# Substitutions in a nanobody against a Terriglobia ferredoxin

Our target was a ferredoxin from Terriglobia, or possibly a single domain of that protein.

Target sequence: MSAAASRARRPTAKTGASTIHKIELDTPDGRHTIECEDSEFVWNAAARAGLRLPSICHQGRCLTCAAKLLKGEVDQAAAVSYFEADRAAGFTLLCTARPRTDLVIETHQQDAMRKHRQAEGLPAPYA

We began with this nanobody: QVQLVESGGGLVQAGASLRLSCAASGSTSTVRIREMGWYRQAPGKQRELVAAIRYYIGRTNYADSVKGRFTISRDRAKNMVYLQMNSLKPEDTAVYYCNFEYYDGEDELNSWGQGTQVTVSS

Here is the predicted structure of the unmutated complex.
Amino acid sequence: MSAAASRARRPTAKTGASTIHKIELDTPDGRHTIECEDSEFVWNAAARAGLRLPSICHQGRCLTCAAKLLKGEVDQAAAVSYFEADRAAGFTLLCTARPRTDLVIETHQQDAMRKHRQAEGLPAPYA
Amino acid sequence: QVQLVESGGGLVQAGASLRLSCAASGSTSTVRIREMGWYRQAPGKQRELVAAIRYYIGRTNYADSVKGRFTISRDRAKNMVYLQMNSLKPEDTAVYYCNFEYYDGEDELNSWGQGTQVTVSS
Repeated sequence: MSAAASRARRPTAKTGASTIHKIELDTPDGRHTIECEDSEFVWNAAARAGLRLPSICHQGRCLTCAAKLLKGEVDQAAAVSYFEADRAAGFTLLCTARPRTDLVIETHQQDAMRKHRQAEGLPAPYA
Repeated sequence: QVQLVESGGGLVQAGASLRLSCAASGSTSTVRIREMGWYRQAPGKQRELVAAIRYYIGRTNYADSVKGRFTISRDRAKNMVYLQMNSLKPEDTAVYYCNFEYYDGEDELNSWGQGTQVTVSS
């Protein structure tokens, strides 16, 4: 007799390839949902999906790509100038952010991040 | 949780202006606010959206019946949201409620105020 087909086991995504995350981007033009691999920068995934988000340096330095992370976590290891105080305040630099989870993000926060940097005594380029 | 208190309601004549205020308190420093809004409910009617504003990006949305007359704004430093109501009409008479939509960690939550009465007499 074949064992009862207990299908309690749910499908598990195979590791060895990138994990795809859902990114909700709330922009001045509207709300957008895109997919972003955990190895991909959020800005690049947005551009691939046809969105035009702010950027200049793409190095995590100039703050032009700054956004507010409302839900989820990102990896900012690629950023030249990203500090723990930024993470604690909920800022992310989209040009160097790789998603660790699904994300909810409000874009166009460069002025707010610059203000935050000044208040913390941290570099605030283009102030 | 976030607690909300509305103020600024009252009795006015048609054509007058009022400014509603909504103050947020409680765990405002530990949550991530997404959207703030004003809703209203007249006697015998369902609650309807009047105006909303995204907390960080500032995008606004208005009911057709108030466009051009009402303006929503916010002061993020004080966790305040405002509704400037100009050219008031008797049909604007309602209880006005403030709403904040926010995340507390992974939880998506809504907080509502107790409401403030606006009465517009002809």

The site lay mostly on strands. One side included the target's acidic E24 and D26, a loop through P28 and D29, and the basic R31. The other included its L69, L70, K71, V104 and E106. Numbering runs sequentially along each chain, rather than by an antibody scheme.

Every structure and every change in binding here came from computation, not experiment. Each design made one substitution in the current lead, the best nanobody up to that point. The starting sequence had no reliable modelled position on the target.

## R32K

Owing to R32K, in CDR1, the predicted complex strengthened. With arginine there had been no dependable pose to inspect, whereas lysine lay against the target's L70. Both residues are positive, so the slimmer tip of lysine may simply have fitted better. We carried K32 forward.

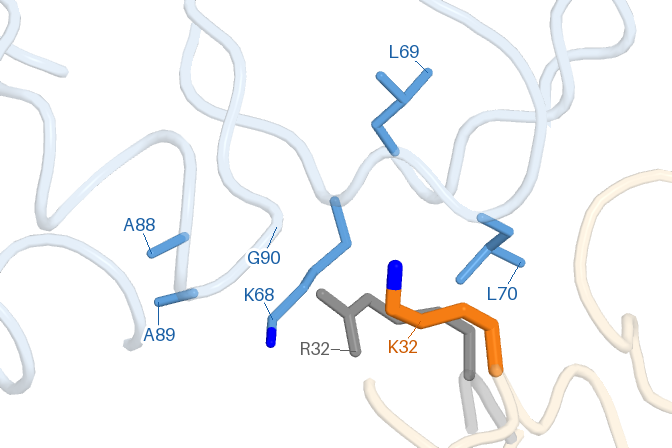
R32K beside the target's K68, L69 and L70, with the old side chain gray, the new one orange and target residues blue. Here and below, any dashes link polar atoms that lie close in one sampled model; only those that persist from model to model count as bonds in the text.

## Y103F

Per the model, Y103F in CDR3 probably enhanced recognition of the target. Tyrosine had rested on the target's K71 and V104, and phenylalanine kept both while adding L70. Leucine, valine and the stem of a lysine make a greasy surface, which plausibly suited a ring without a hydroxyl. This became the current lead.

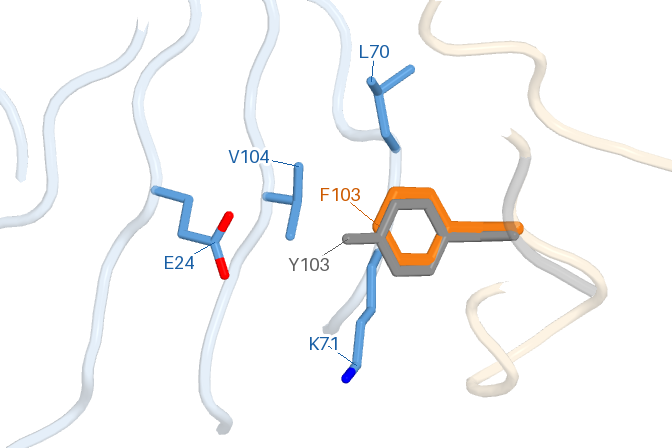
Y103F with the target's E24, L70, K71 and V104.

## Y56N

For Y56N, in CDR2, the prediction was binding roughly on par with the current lead. Tyrosine had leaned on the target's K68 and L70; asparagine instead hydrogen-bonded to its E106. Nearby, the nanobody's I57 moved from E106 to D26 and T27, and its R54 lost contact with D26 and a salt bridge to E106. Gains and losses apparently cancelled, and Y56 stayed.

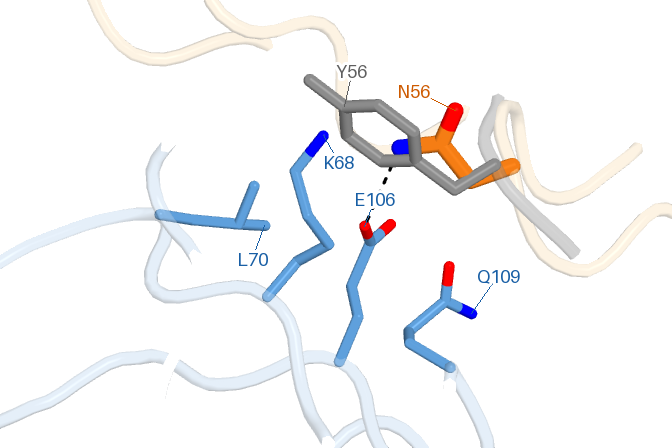
Y56N with the target's K68, L70, E106 and Q109.

## F103S

With F103S, the modelled complex weakened sharply. Phenylalanine had covered the target's L70, K71 and V104, but with serine the nanobody had no trustworthy pose. A small polar side chain presumably left that patch bare. We kept F103.

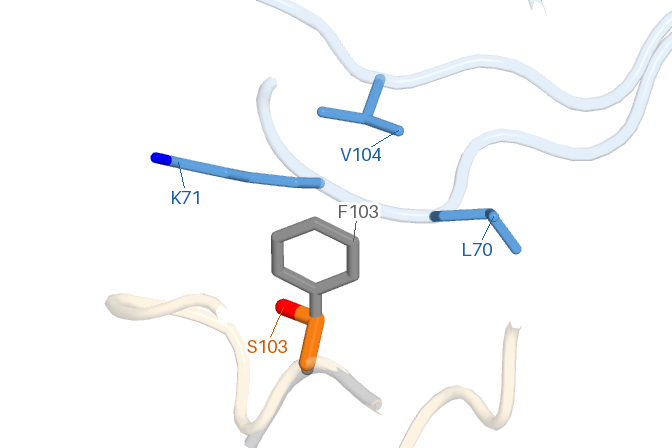
F103S laid onto the earlier design's pose, near the target's L70, K71 and V104.

## E35N

According to the model, E35N in CDR1 probably impaired recognition severely. Glutamate had formed a salt bridge with the target's R31, and with asparagine no reliable pose emerged. Being shorter and neutral, asparagine could not replace that pairing, which suggested an important anchor. E35 remained.

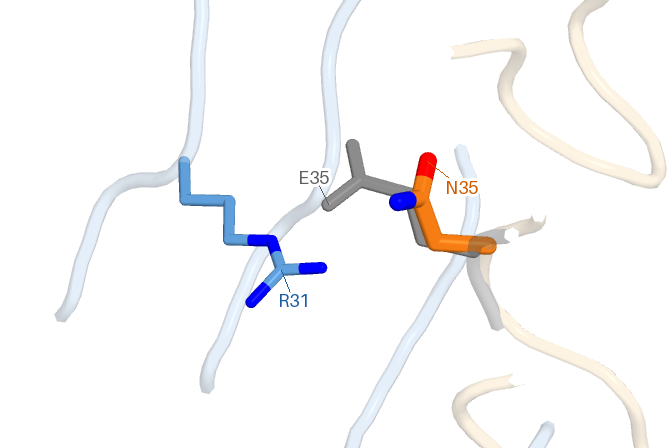
E35N and the target's R31.

## K32W

K32W gave a binder predicted to be far looser than the current lead. In the lead's model, lysine touched the target's L70 and hydrogen-bonded to the backbone of L69. Tryptophan left the placement uncertain, perhaps because its rigid double ring could not follow the same narrow path. Lysine stayed.

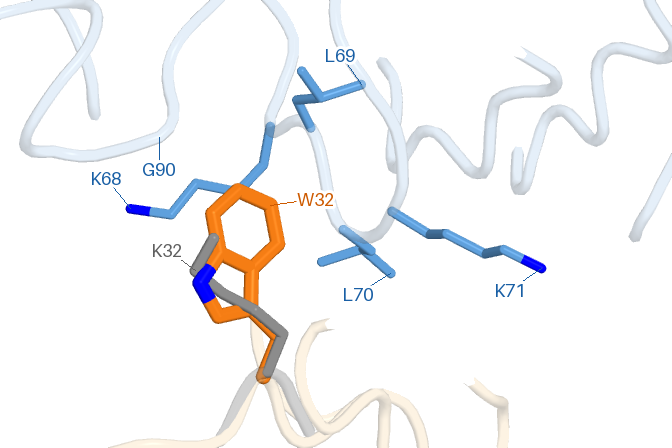
K32W superimposed on the earlier design's pose, near the target's L69, L70 and K71.

## I57F

After I57F, in CDR2, the computed complex held about as well as before. Isoleucine had touched the target's P28 and E106, and phenylalanine added D26 and T27. The neighbours shifted too: the nanobody's R54 gave up D26 and its E106 salt bridge for contact with G30, while its Y56 traded K68 for Q109. There seemed to be room for a ring but no net benefit, so we retained I57.

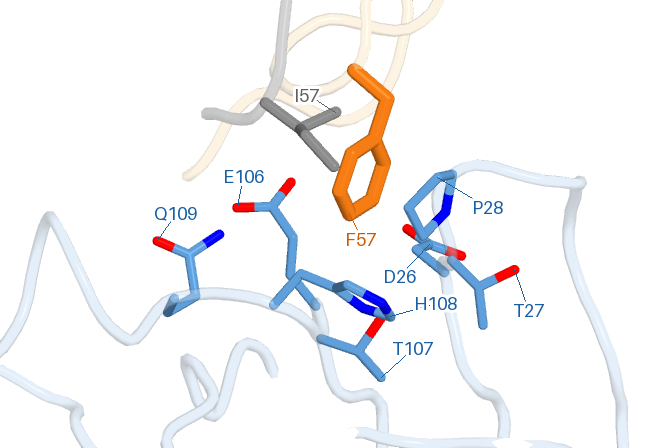
I57F with the target's D26, T27, P28 and E106.

## F103D

In the model, F103D probably did great harm to recognition. The ring's contacts with the target's L70, K71 and V104 gave way to no dependable pose at all. Aspartate might have been expected to pair with K71, but the cost of putting a charge against leucine and valine likely dominated. The lead was unchanged.

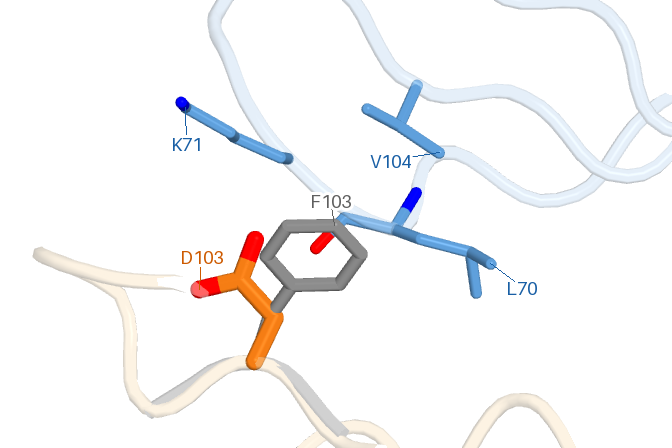
F103D placed on the earlier design's pose, beside the target's L70, K71 and V104.

## R54H

The forecast for R54H, in CDR2, was a tighter binder than the current lead. Arginine had touched the target's D26, hydrogen-bonded to the T27 backbone and formed a salt bridge with E106, but it also brought its positive charge close to the target's R31. Histidine, usually neutral, kept D26 and turned R31 into a packing and hydrogen-bonding partner. The nanobody's I57 also gained D26 and T27, and its R59 gained D29.

Relief of repulsion, along with that closer fit, may have outweighed the lost salt bridge. H54 joined the lead.

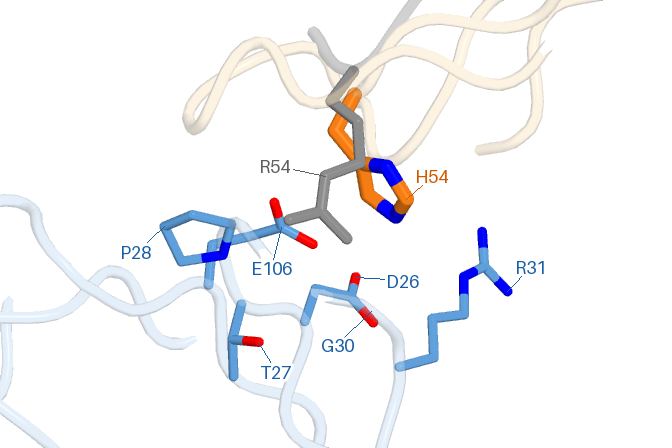
R54H among the target's D26, T27, R31 and E106.

## I57T

As a result of I57T, the predicted complex became much weaker. Isoleucine now sat against the target's D26, T27 and E106, whereas threonine only grazed E106 and Q109. Threonine is branched like isoleucine, but smaller and polar, and it probably could not fill the space. I57 stayed.

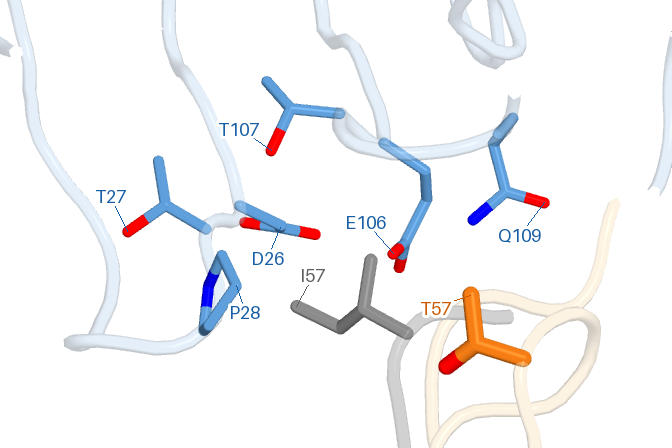
I57T with the target's D26, T27, E106 and Q109.

## F103I

By the model's account, F103I probably impaired recognition badly. Where phenylalanine had spanned the target's L70, K71 and V104, isoleucine yielded no credible pose. So hydrophobicity alone appeared insufficient, and the reach and flat face of the ring likely mattered. We kept phenylalanine.

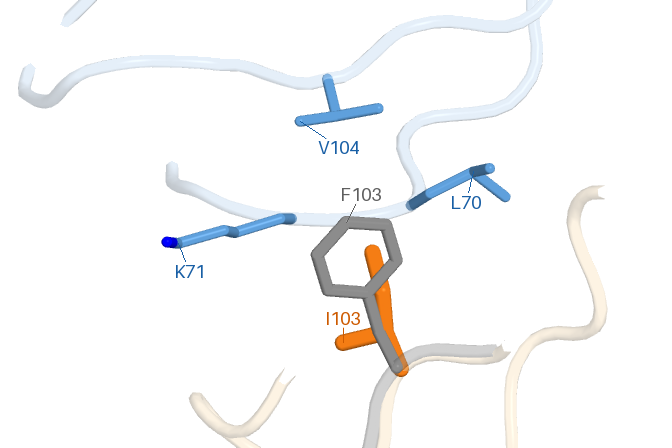
F103I mapped onto the earlier design's pose, with the target's L70, K71 and V104.

## K32Y

K32Y came out as a binder likely to be far looser than the current lead. Lysine had lain along the target's L70, and with tyrosine the model could not settle on a placement. Taken with arginine and tryptophan, this suggested that broad, flat groups fitted poorly here. K32 remained.

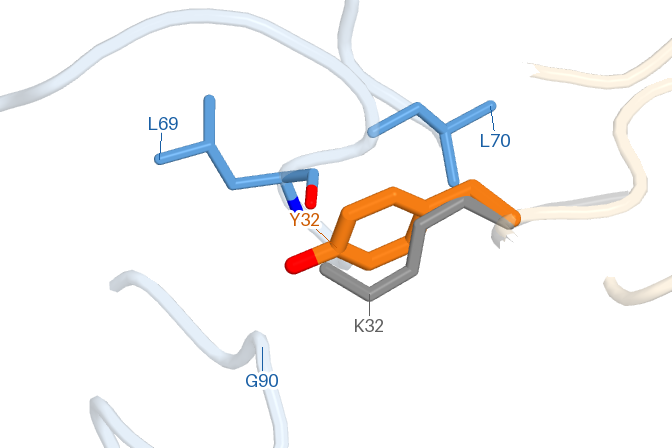
K32Y laid onto the earlier design's pose, near the target's L69, L70 and G90.

## I57S

Owing to I57S, the modelled complex weakened. In place of isoleucine's packing on the target's D26, T27 and E106, serine just brushed E106, and the nanobody's R59 lost D29. Missing nonpolar bulk was again the likely cause, although the contacts did not explain why serine cost less than threonine. We kept I57.

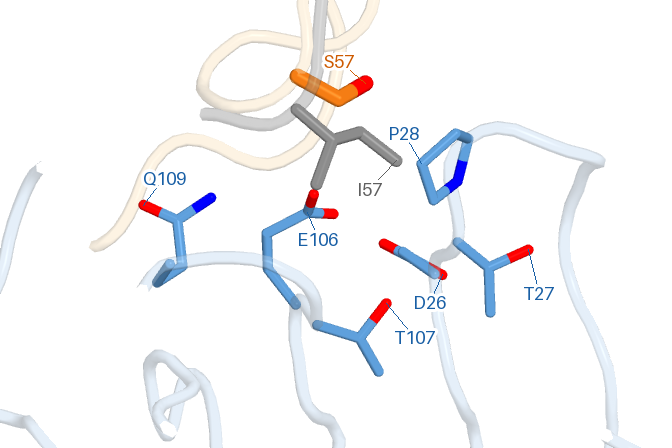
I57S with the target's D26, T27, P28 and E106.

## F103H

Per the model, F103H probably caused a large loss of recognition. Histidine offered a flat ring in place of the one on the target's L70, K71 and V104, yet produced no reliable pose. Its ring is smaller and more polar, and presumably made a poor cover for this patch. The lead stood.

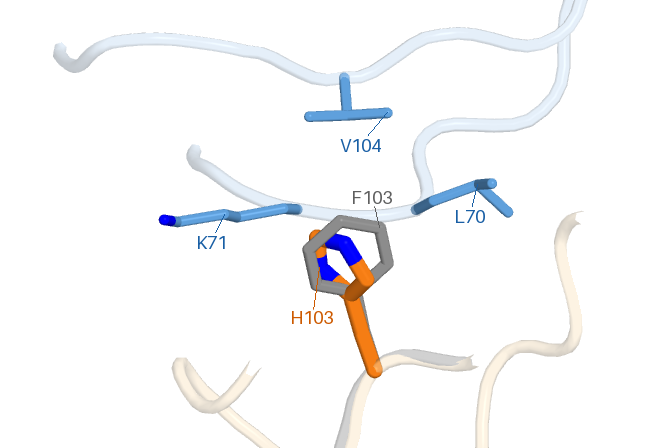
F103H set on the earlier design's pose, by the target's L70, K71 and V104.

## Y56N, with H54 present

Made on a nanobody carrying H54, Y56N was predicted to bind more tightly than the current lead. Tyrosine had touched the target's K68, L70 and E106; asparagine again packed against E106 and hydrogen-bonded to it. This time the nanobody's H54 gained a hydrogen bond to D26 and contact with E106, and its I57 picked up P28, although its R34 lost V104.

Only position 54 distinguished this background from the one in which Y56N had made no clear difference. Asparagine had then displaced some of arginine's contacts, whereas now it seemed to let histidine settle in. We carried N56 forward.

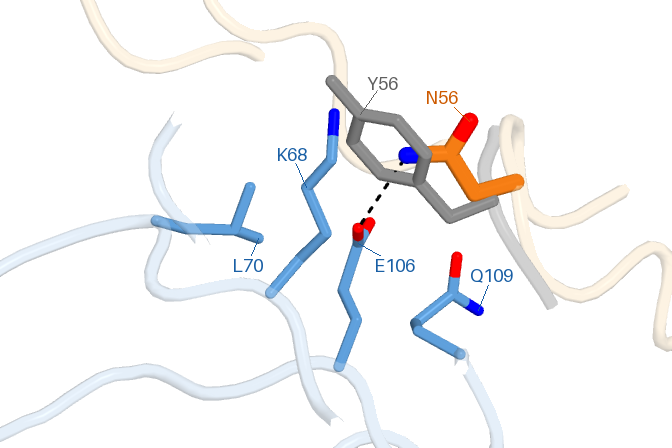
Y56N beside the target's K68, L70, E106 and Q109.

## N56R

With N56R, the computed complex loosened. Arginine replaced asparagine's hydrogen bond to the target's E106 with a salt bridge, and also reached Q109 and K68. But K68 is itself positive, and that repulsion may have cost more than the bridge earned, echoing position 54. N56 stayed.

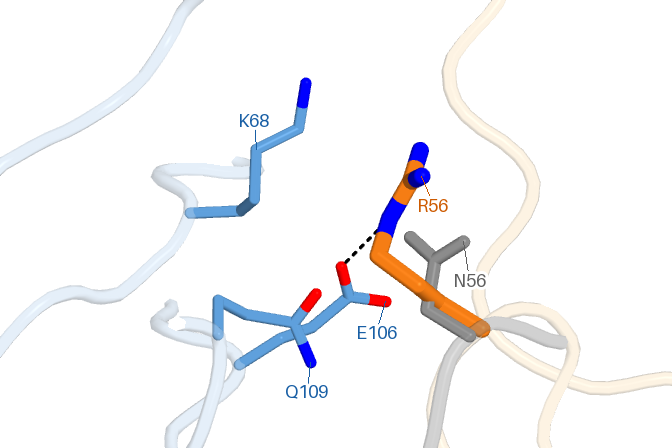
N56R with the target's K68, E106 and Q109.

## R59P

The model indicated that R59P, in CDR2, probably impaired recognition. Arginine had hydrogen-bonded to the backbone of the target's T27 and run along P28, D29 and G30, despite lying near the positive R31. Proline touched only P28, and the nanobody's own E106, in CDR3, lost the target's K71. Here, removing a nearby like charge apparently could not repay the lost reach. We retained R59.

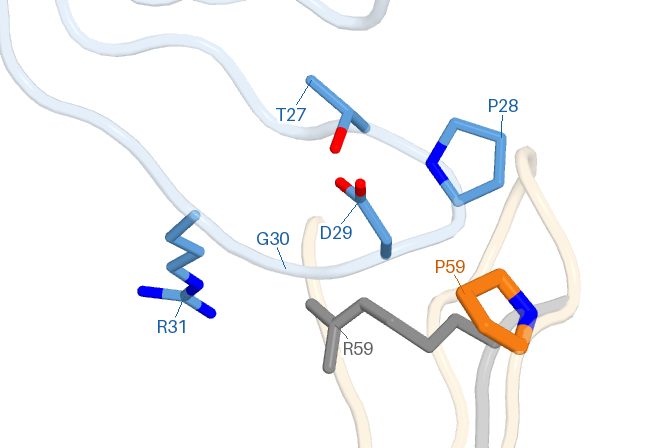
R59P with the target's T27, P28, D29, G30 and R31.

## F103R

For F103R, the expected outcome was a far looser binder than the current lead. Phenylalanine's seat on the target's L70, K71 and V104 again gave way to an uncertain pose. Arginine probably suffered both from being charged on a greasy patch and from approaching K71. F103 stayed.

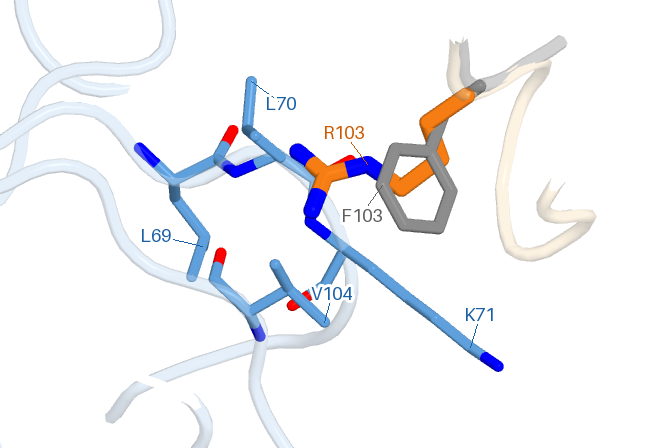
F103R overlaid on the earlier design's pose, near the target's L69, L70, K71 and V104.

## R32K, R54H, Y56N and Y103F together

The best design overall carried these four substitutions. It was predicted to bind far better than the starting nanobody, and its interface was modelled with confidence.

Final sequence: QVQLVESGGGLVQAGASLRLSCAASGSTSTVKIREMGWYRQAPGKQRELVAAIHYNIGRTNYADSVKGRFTISRDRAKNMVYLQMNSLKPEDTAVYYCNFEYFDGEDELNSWGQGTQVTVSS

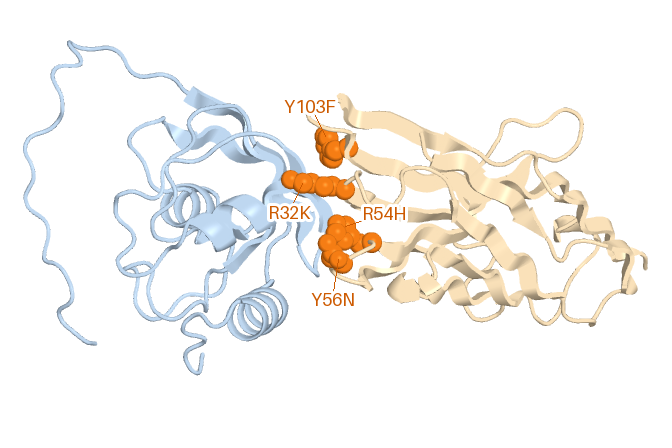
The whole final complex, with the target pale blue, the nanobody pale orange and side chains that differ from the start as orange spheres.

## What this target wanted from a binder

On the target's L70, K71 and V104, the predictions favored a large, nonpolar aromatic ring at nanobody position 103. Phenylalanine beat tyrosine, while small, aliphatic, charged or more polar alternatives lost the pose. Beside it, position 32 did best with a slender lysine reaching L70 and the L69 backbone, rather than arginine or a bulky ring.

Around the target's R31, they favored acidic partners, above all the nanobody's E35. Its E101 also formed a salt bridge with R31, and its R34 paired with the target's E24 and D26, though neither position was varied.

In CDR2, they favored compact polar residues, H54 and N56 together, hydrogen-bonding to the target's D26 and E106. Position 57 needed hydrophobic bulk, with isoleucine or phenylalanine serving and serine or threonine falling short. At 59, a long arginine along the target's P28 to G30 loop did better than proline.

Finally, the predictions argued against arginine at 54 or 56. The target's E106 offered a salt bridge to either, but its R31 or K68 lay close by, and a neutral hydrogen-bonding side chain fared better in both places.